# Nanobody mutants against a DUF551 domain-containing protein

Target, a DUF551 domain-containing protein: MTEQTFKIKPIDVPGDLDSYWFHPDIAKHDTITDGAEHYTNEQWLQLKKNLGIEIIYDHWDYQDIPEIPSDDSADWSNWKPVPPEEGLFLIAAYDTEDGPVLWWAKEKEEG

Starting nanobody (VHH): DVQLQASGGGSVQAGGSLRLSCVASQNLLNFFSLGWYRQVPGSQRERVALISDDTKVYAGSVEGRFTISRDNAKNSIYLQMNNLKPEDSAVYYCRASSPRSYWGQGTQVTVSS

Predicted starting complex, target first:
């Protein structure tokens, strides 16, 4: 018997991430607070367990994203992030003190 | 504060191999992701490989040739680079994130034809 019956699925990502976007199914698992910039290690581990997926924590620096204006760092409308490996899908994008963070999920094989 | 010390760069002929190392001043289990990046002067910095938990992902240009790994007992992150090509020439940087982000100083890799 598994403790998790939920499996997060890819969805259409907004064209403009607006420096804050979370997959709607993440909120259902209550390990994330609105506007949170930081997770403790315990919160991070619990989130992955609740979602039943592998998550790639992809941290950026603004200086490496020319599509985001230096004089308006909240304007992500031209930034279309590409997964670090084929087959990953985006489940979160948000700003932090040390730059944007993206969460990439890998859909697990049945079995 | 977290310090990362990268090493292992150098000059090699095309088809050769190099192994990069990065030593952290903290337990690697404190980080959500560990990675290697590279930059050619005048270009954007490129993600090369990431570890997040036990999952490893690679840029398409290096998949099958490069392997990221870690040794938690030595607080070390590695990049094994095989079948090197001239286009792999760059400064390579290690990075650790949790959720603060830390970079190593970089190590130069030069691949000659």
């Amino acid at each position: 018997m598994t403790e998790q019956t939920f499996k997060i699925k890819p969805i259409d990502v907004p064209g403009d991430l607006d420096s804050y976007w979370f997959h709607p199914d993440i909120a259902k698992h209550d390990t994330i607070t609105d506007g949170a910039e930081h997770y403790t290690n315990e919160q991070w581990l619990q989130l992955k367990k609740n979602l039943g997926i592998e998550i790639i924590y992809d941290h950026w620096d603004y200086q490496d994203i020319p599509e985001i204006p230096s004089d308006d760092s909240a304007d992500w409308s031209n930034w279309k992030p590409v997964p670090p490996e084929e087959g990953l899908f985006l489940i979160a994008a948000y700003d932090t003190e040390d730059g944007p963070v993206l969460w990439w999920a890998k859909e697990k094989e049945e079995g | 504060d977290v310090q990362l010390q990268a090493s292992g760069g150098g000059s090699v002929q095309a088809g050769g191999s190099l192994r990069l190392s990065c030593v952290a001043s903290q337990n690697l289990l404190n980080f959500f992701s560990l990675g290697w990046y590279r930059q050619v002067p005048g270009s954007q910095r490129e993600r090369v490989a990431l570890i997040s938990d036990d999952t490893k992902v690679y840029a398409g240009s290096v998949e099958g040739r490069f392997t990221i790994s870690r040794d938690n007992a030595k607080n070390s992150i590695y990049l094994q680079m095989n079948n090197l090509k001239p286009e792999d020439s760059a400064v390579y940087y290690c990075r650790a994130s949790s959720p603060r982000s830390y970079w190593g100083q970089g190590t130069q890799v030069t691949v000659s034809s």

The site centers on a target strand running from Glu54 to His59, with nearby helices and loops. It combines aromatic and aliphatic side chains with many acidic ones. The nanobody meets it with all three CDRs and several framework residues, numbered here sequentially rather than by an antibody scheme.

All structures and effects on binding are computed by a model, not measured. Each mutant is built on, and compared with, the best design so far, called the reference.

## 1. Binder position 52

With valine in place of Ser52 in CDR2, the mutant ranks far worse. The serine lies against target Ile56 and hydrogen-bonds to the backbone of target Tyr57. Valine is branched and lacks a hydroxyl, so either bulk or lost polarity could be responsible. The model cannot place this mutant reliably, leaving no new contacts to examine.

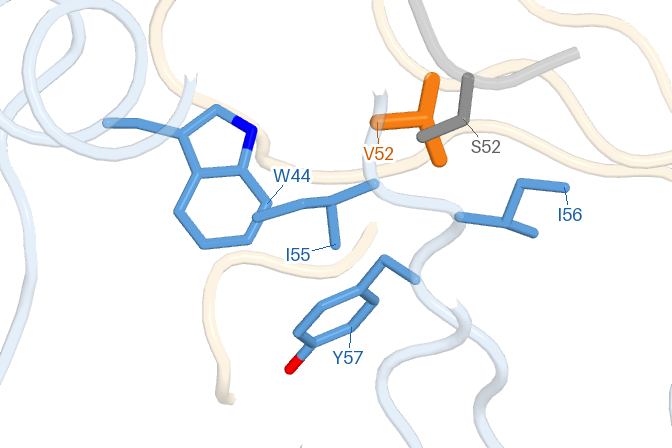
Valine in place of Ser52 near target Ile55, Ile56 and Tyr57, with the old side chain gray, the new one orange and target residues blue. These views use one predicted model apiece and draw its polar contacts as dashes; the description keeps to bonds found in a majority of the models.

## 2. Binder position 57

Isoleucine in place of Val57 in CDR2 leaves the prediction essentially unchanged. Both side chains rest on target Ile56, Pro84 and Glu85. The extra carbon apparently fits but finds nothing new to touch, and valine stays.

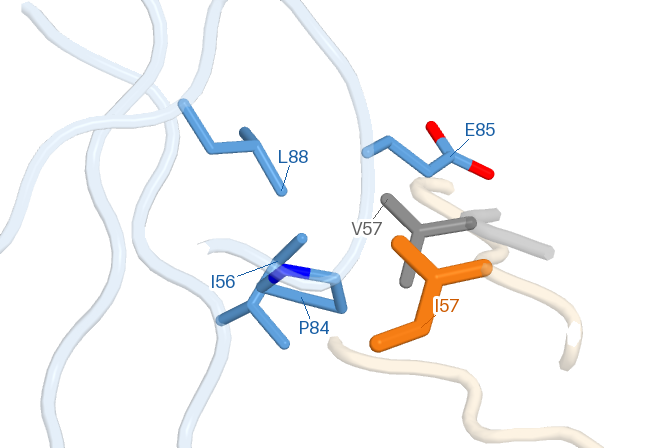
Isoleucine in place of Val57, with target Ile56, Pro84, Glu85 and Leu88.

## 3. Binder position 99

Tyrosine in place of Pro99 in CDR3 strengthens the modelled interaction, and this mutant becomes the reference. Both residues touch target His38. Elsewhere, binder Ser97 loses its hydrogen bond to target His59, and binder Asp53 nears the like-charged target Glu54. These contacts do not explain the gain, though a broader ring or a freer backbone might.

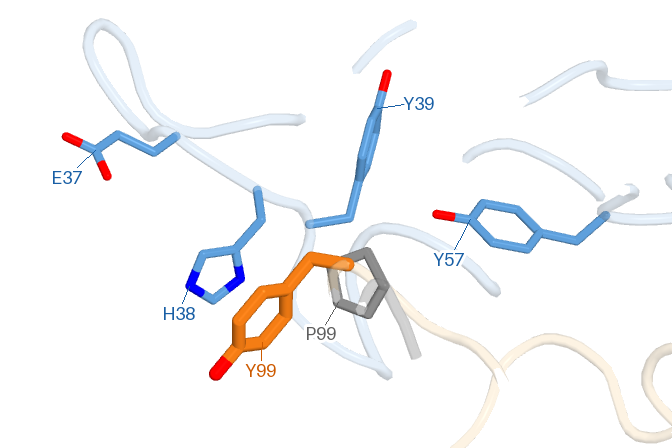
Tyrosine in place of Pro99, with target Glu37, His38, Tyr39 and Tyr57.

## 4. Binder position 56

The mutant with proline in place of Lys56 in CDR2 comes out ahead in the prediction and is carried forward. The lysine only grazes target Glu85 and Lys106, whereas the proline's backbone hydrogen-bonds to Lys106. Binder Ala59 gains a backbone hydrogen bond with target Pro84, although binder Phe32 leaves target Asn41. Proline may hold this segment in a shape that presents its backbone well.

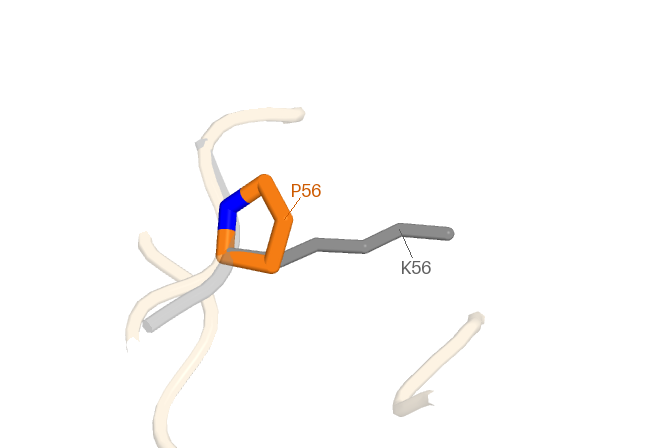
Proline in place of Lys56, with no target residue close enough to be drawn.

## 5. Binder positions 55 and 101

Tyrosine in place of Thr55 (CDR2), together with asparagine in place of Ser101 (CDR3), is predicted to bind more weakly. The tyrosine gives up threonine's contact with target Glu54 but hydrogen-bonds to Glu85 and Lys106. The asparagine adds hydrogen bonds to target His59, Trp60 and Asp61. However, binder Arg47 loses target Trp60 and Val82, and binder Leu50 loses target Pro84. Those losses may outweigh the new bonds, but neither mutation can be blamed individually.

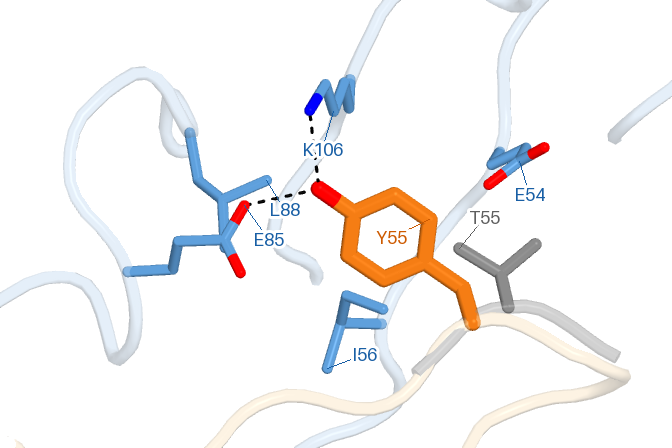
Tyrosine in place of Thr55, with target Glu54, Ile56, Glu85 and Lys106.

## 6. Binder position 52

Alanine in place of Ser52 falls far behind in the prediction and yields no trustworthy pose. Alanine is smaller than serine, so bulk cannot account for both this result and valine's. The shared loss is the hydroxyl, which probably anchors CDR2 to the target strand, here at the Tyr57 backbone.

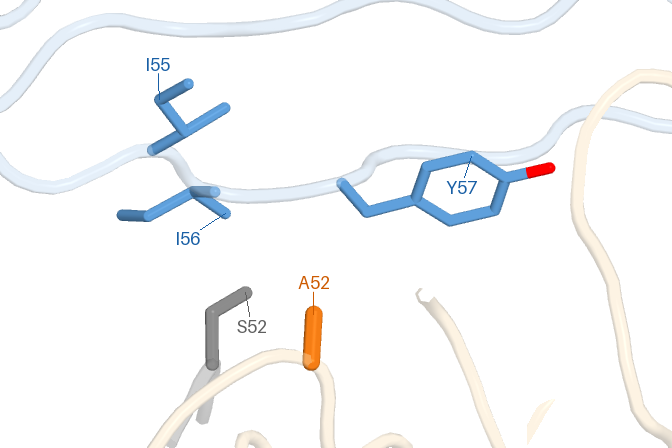
Alanine in place of Ser52, with target Ile55, Ile56 and Tyr57.

## 7. Binder position 53

Glutamine in place of Asp53 in CDR2 ranks level with the reference and is not kept. Aspartate forms a salt bridge with target Lys48 but sits near the acidic Glu54, while glutamine instead touches target Leu45. Removing both an attraction and a repulsion plausibly leaves little net change.

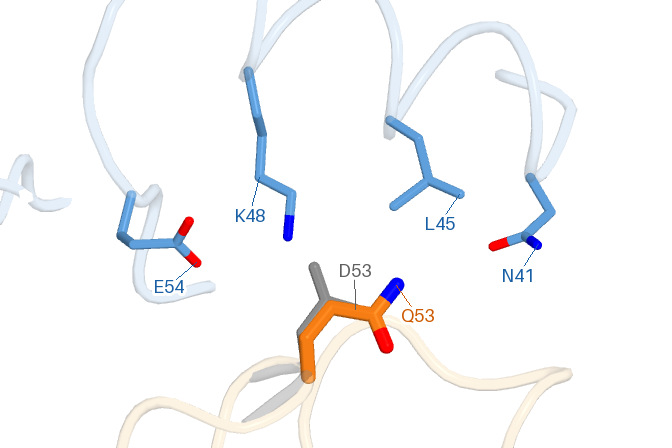
Glutamine in place of Asp53, with target Leu45, Lys48 and Glu54.

## 8. Binder position 99

With phenylalanine in place of Tyr99, the modelled interaction holds steady. The reference's tyrosine now lies against target Glu37, whereas phenylalanine lies against His38, and binder Phe32 regains target Asn41. The hydroxyl seems dispensable, but tyrosine remains in the reference.

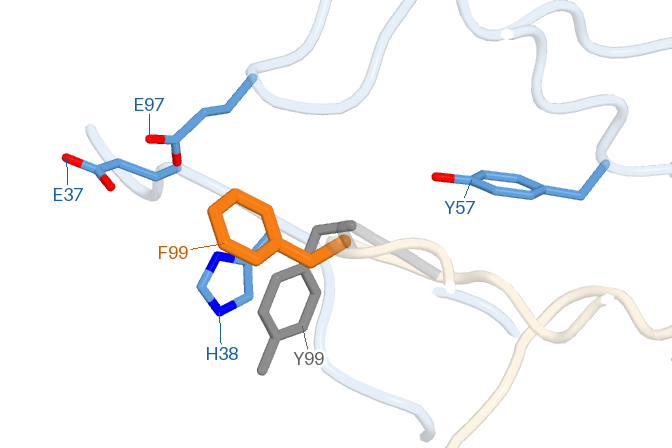
Phenylalanine in place of Tyr99, with target Glu37, His38, Tyr57 and Glu97.

## 9. Binder position 55

The modelled interaction gets weaker with glycine in place of Thr55. Threonine touches target Glu54, Ile56 and Lys106, while glycine makes no lasting contact. Binder Asp54 gains a salt bridge with target Lys48, but binder Ser52 loses its hold on target Ile56 and Tyr57. Threonine thus appears to supply packing and to steady the surrounding loop.

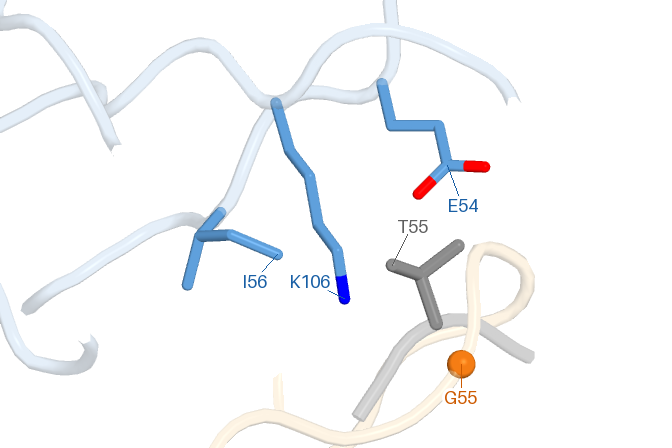
Glycine in place of Thr55, with target Glu54, Ile56 and Lys106.

## 10. Binder positions 97 and 99

A CDR3 mutant with glutamine in place of Ser97 and histidine in place of Tyr99 is predicted to bind more tightly, and it becomes the reference. Glutamine keeps serine's contact with target His59 and, being longer, adds a hydrogen bond to its backbone. The histidine rests on target His38 rather than Glu37. Binder Ser52 also trades the target Tyr57 backbone for Lys48 as a hydrogen-bond partner. The glutamine's bond is a plausible contributor, but the two mutations are not separated.

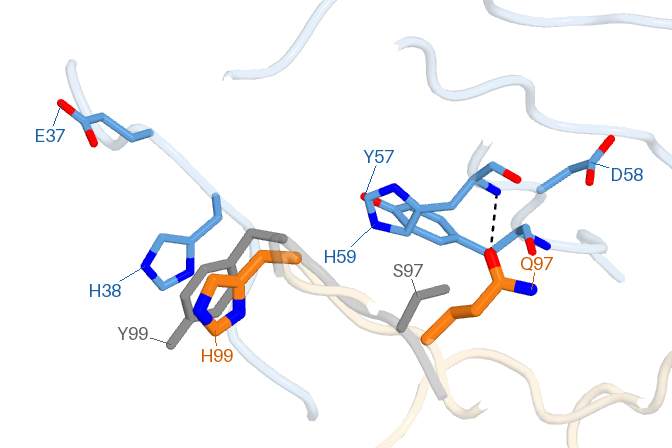
Glutamine in place of Ser97 and histidine in place of Tyr99, with target Glu37, His38, Tyr57 and His59.

## 11. Binder positions 30 and 99

Leucine in place of Asn30 (CDR1) and tyrosine in place of His99 together rank about the same as the reference, which stands. Either residue at position 30 only brushes target Asn41, and either ring at position 99 meets target His38. This suggests that Gln97 matters more than His99 in the preceding gain, although the accompanying leucine prevents a clean comparison.

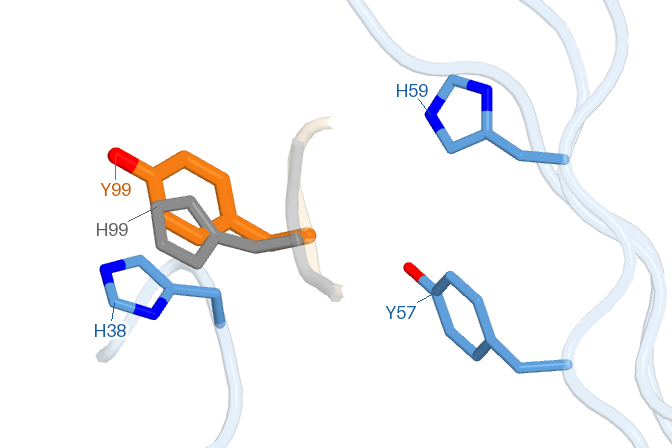
Tyrosine in place of His99, with target His38, Tyr57 and His59.

## 12. Binder position 95

Asparagine in place of Arg95 in CDR3 ranks worse. Arginine lies along target His59, hydrogen-bonds to its backbone and forms a salt bridge with Asp61. The shorter, neutral asparagine keeps none of these contacts, so this acidic part of the target appears to reward reach and positive charge.

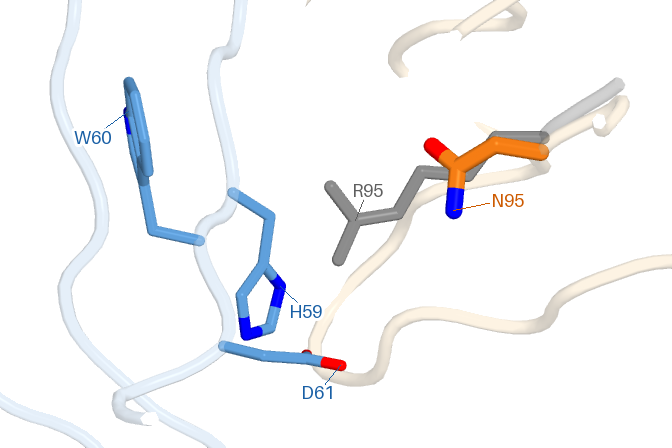
Asparagine in place of Arg95, with target His59, Trp60 and Asp61.

## 13. Binder positions 50 and 98

Tyrosine in place of Leu50 (CDR2) with asparagine in place of Ser98 (CDR3) is predicted to bind far more weakly. Leucine touches target Ile56 and Pro84, while tyrosine keeps Ile56 and hydrogen-bonds to Asp58. Serine's backbone bond to target His59 disappears, and asparagine merely skims Tyr57. In CDR1, Phe32 loses target Tyr39 and Asn41, and Ser33 loses its bond to the target Tyr57 backbone. The binder seems to shift as a whole, and either mutation could be the cause.

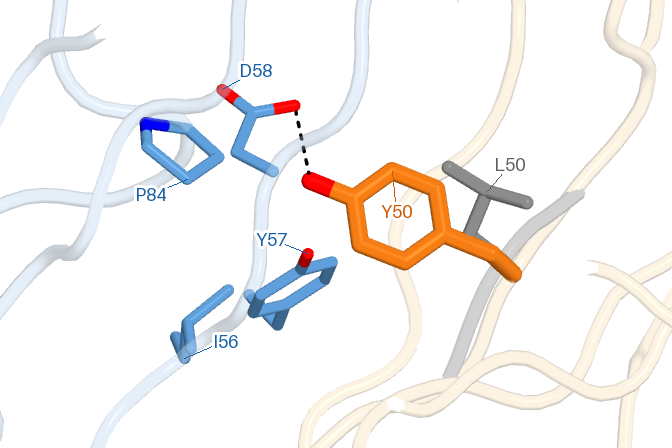
Tyrosine in place of Leu50, with the old binder laid onto the new pose, near target Ile56, Asp58 and Pro84.

## 14. Binder position 56

Leucine in place of Pro56 makes the modelled interaction much weaker. The backbone bond to target Lys106 is lost, and leucine scarcely reaches Glu85. Binder Arg47 also loses target Trp60 and Val82. With both lysine and leucine trailing proline, backbone shape probably matters more here than side-chain contact.

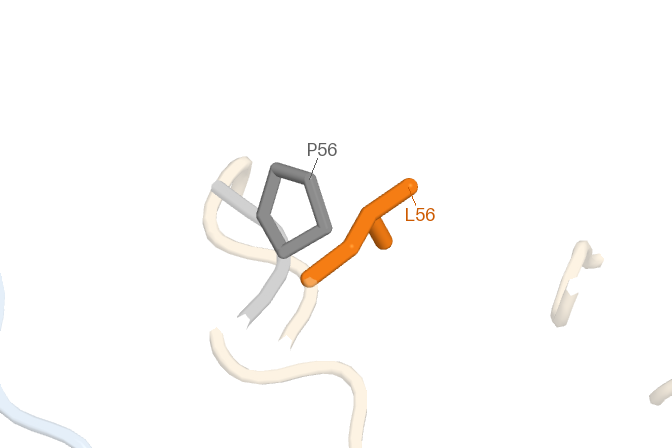
Leucine in place of Pro56, with no target residue near enough to be drawn.

## 15. Binder positions 55 and 98

The mutant with tyrosine in place of both Thr55 and Ser98 comes out far behind in the prediction. Binder Tyr55 leaves target Glu54, touches Ile56 and hydrogen-bonds to Glu85. Binder Tyr98 reaches target Tyr39, and its backbone bonds to Tyr57 instead of His59. As in mutant 5, binder Arg47 loses target Trp60 and binder Leu50 loses target Pro84. The recurrence casts suspicion on tyrosine at position 55, though it is never tested alone.

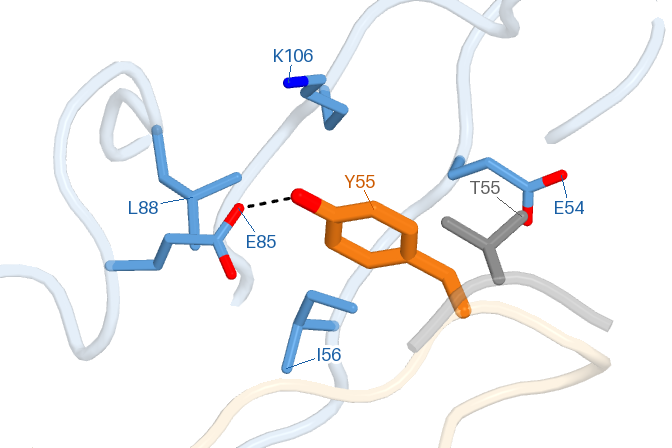
Tyrosine in place of Thr55, with target Glu54, Ile56, Glu85 and Lys106.

## 16. Binder position 32

Tyrosine in place of Phe32 in CDR1 makes no appreciable difference to the prediction and is not adopted. Both rings lie against target Trp44 and Tyr57. Tyrosine exchanges packing on target Tyr39 and Asn41 for a hydrogen bond to the Tyr39 backbone, apparently an even trade.

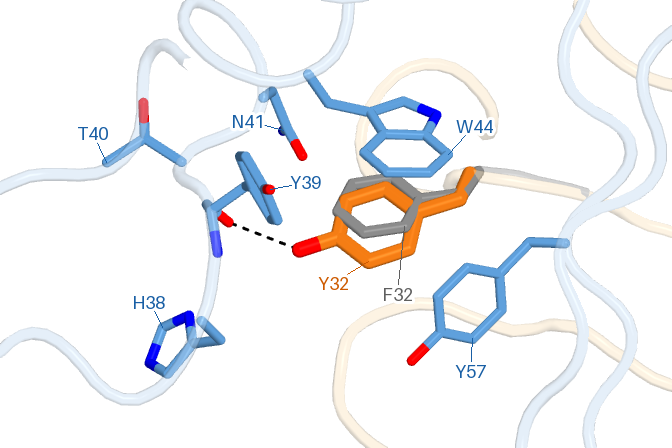
Tyrosine in place of Phe32, with target Tyr39, Asn41, Trp44 and Tyr57.

## The final design and what the predictions favor

The best design overall is mutant 10, carrying Pro56, Gln97 and His99. It ranks far better than the starting nanobody, and its interface is predicted with confidence.

Final sequence: DVQLQASGGGSVQAGGSLRLSCVASQNLLNFFSLGWYRQVPGSQRERVALISDDTPVYAGSVEGRFTISRDNAKNSIYLQMNNLKPEDSAVYYCRAQSHRSYWGQGTQVTVSS

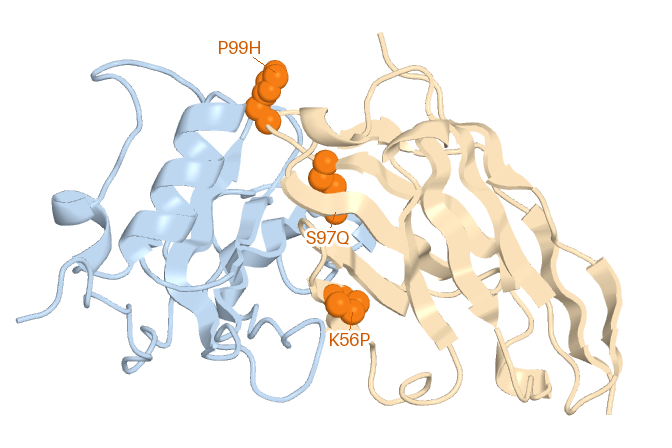
The whole final complex, with the target pale blue, the binder pale orange and side chains that differ from the start as orange spheres.

In CDR2, the predictions favor a small hydroxyl side chain at position 52, threonine at 55 and proline at 56. In the final model, binder Ser52 hydrogen-bonds to target Lys48, Glu54 and the Ile55 backbone, while binder Leu50 and Val57 cover target Ile56 and Pro84.

In CDR3, they favor arginine at 95, facing target His59 and Asp61, and the pairing of glutamine at 97 with an aromatic ring at 99. Binder Arg45, Arg47 and Arg100 also pair with target aspartates, although these arginines are never mutated. Either phenylalanine or tyrosine at binder position 32 suits target Trp44 and Tyr57, and binder positions 53 and 57 tolerate the modest changes tried.

The predictions disfavor removing the hydroxyl at 52, the side chain at 55, the proline at 56 or the arginine at 95. Larger residues at 50, 55, 98 and 101 also fare poorly, though only tested in pairs. In those mutants, new hydrogen bonds come at the expense of established contacts elsewhere in the interface.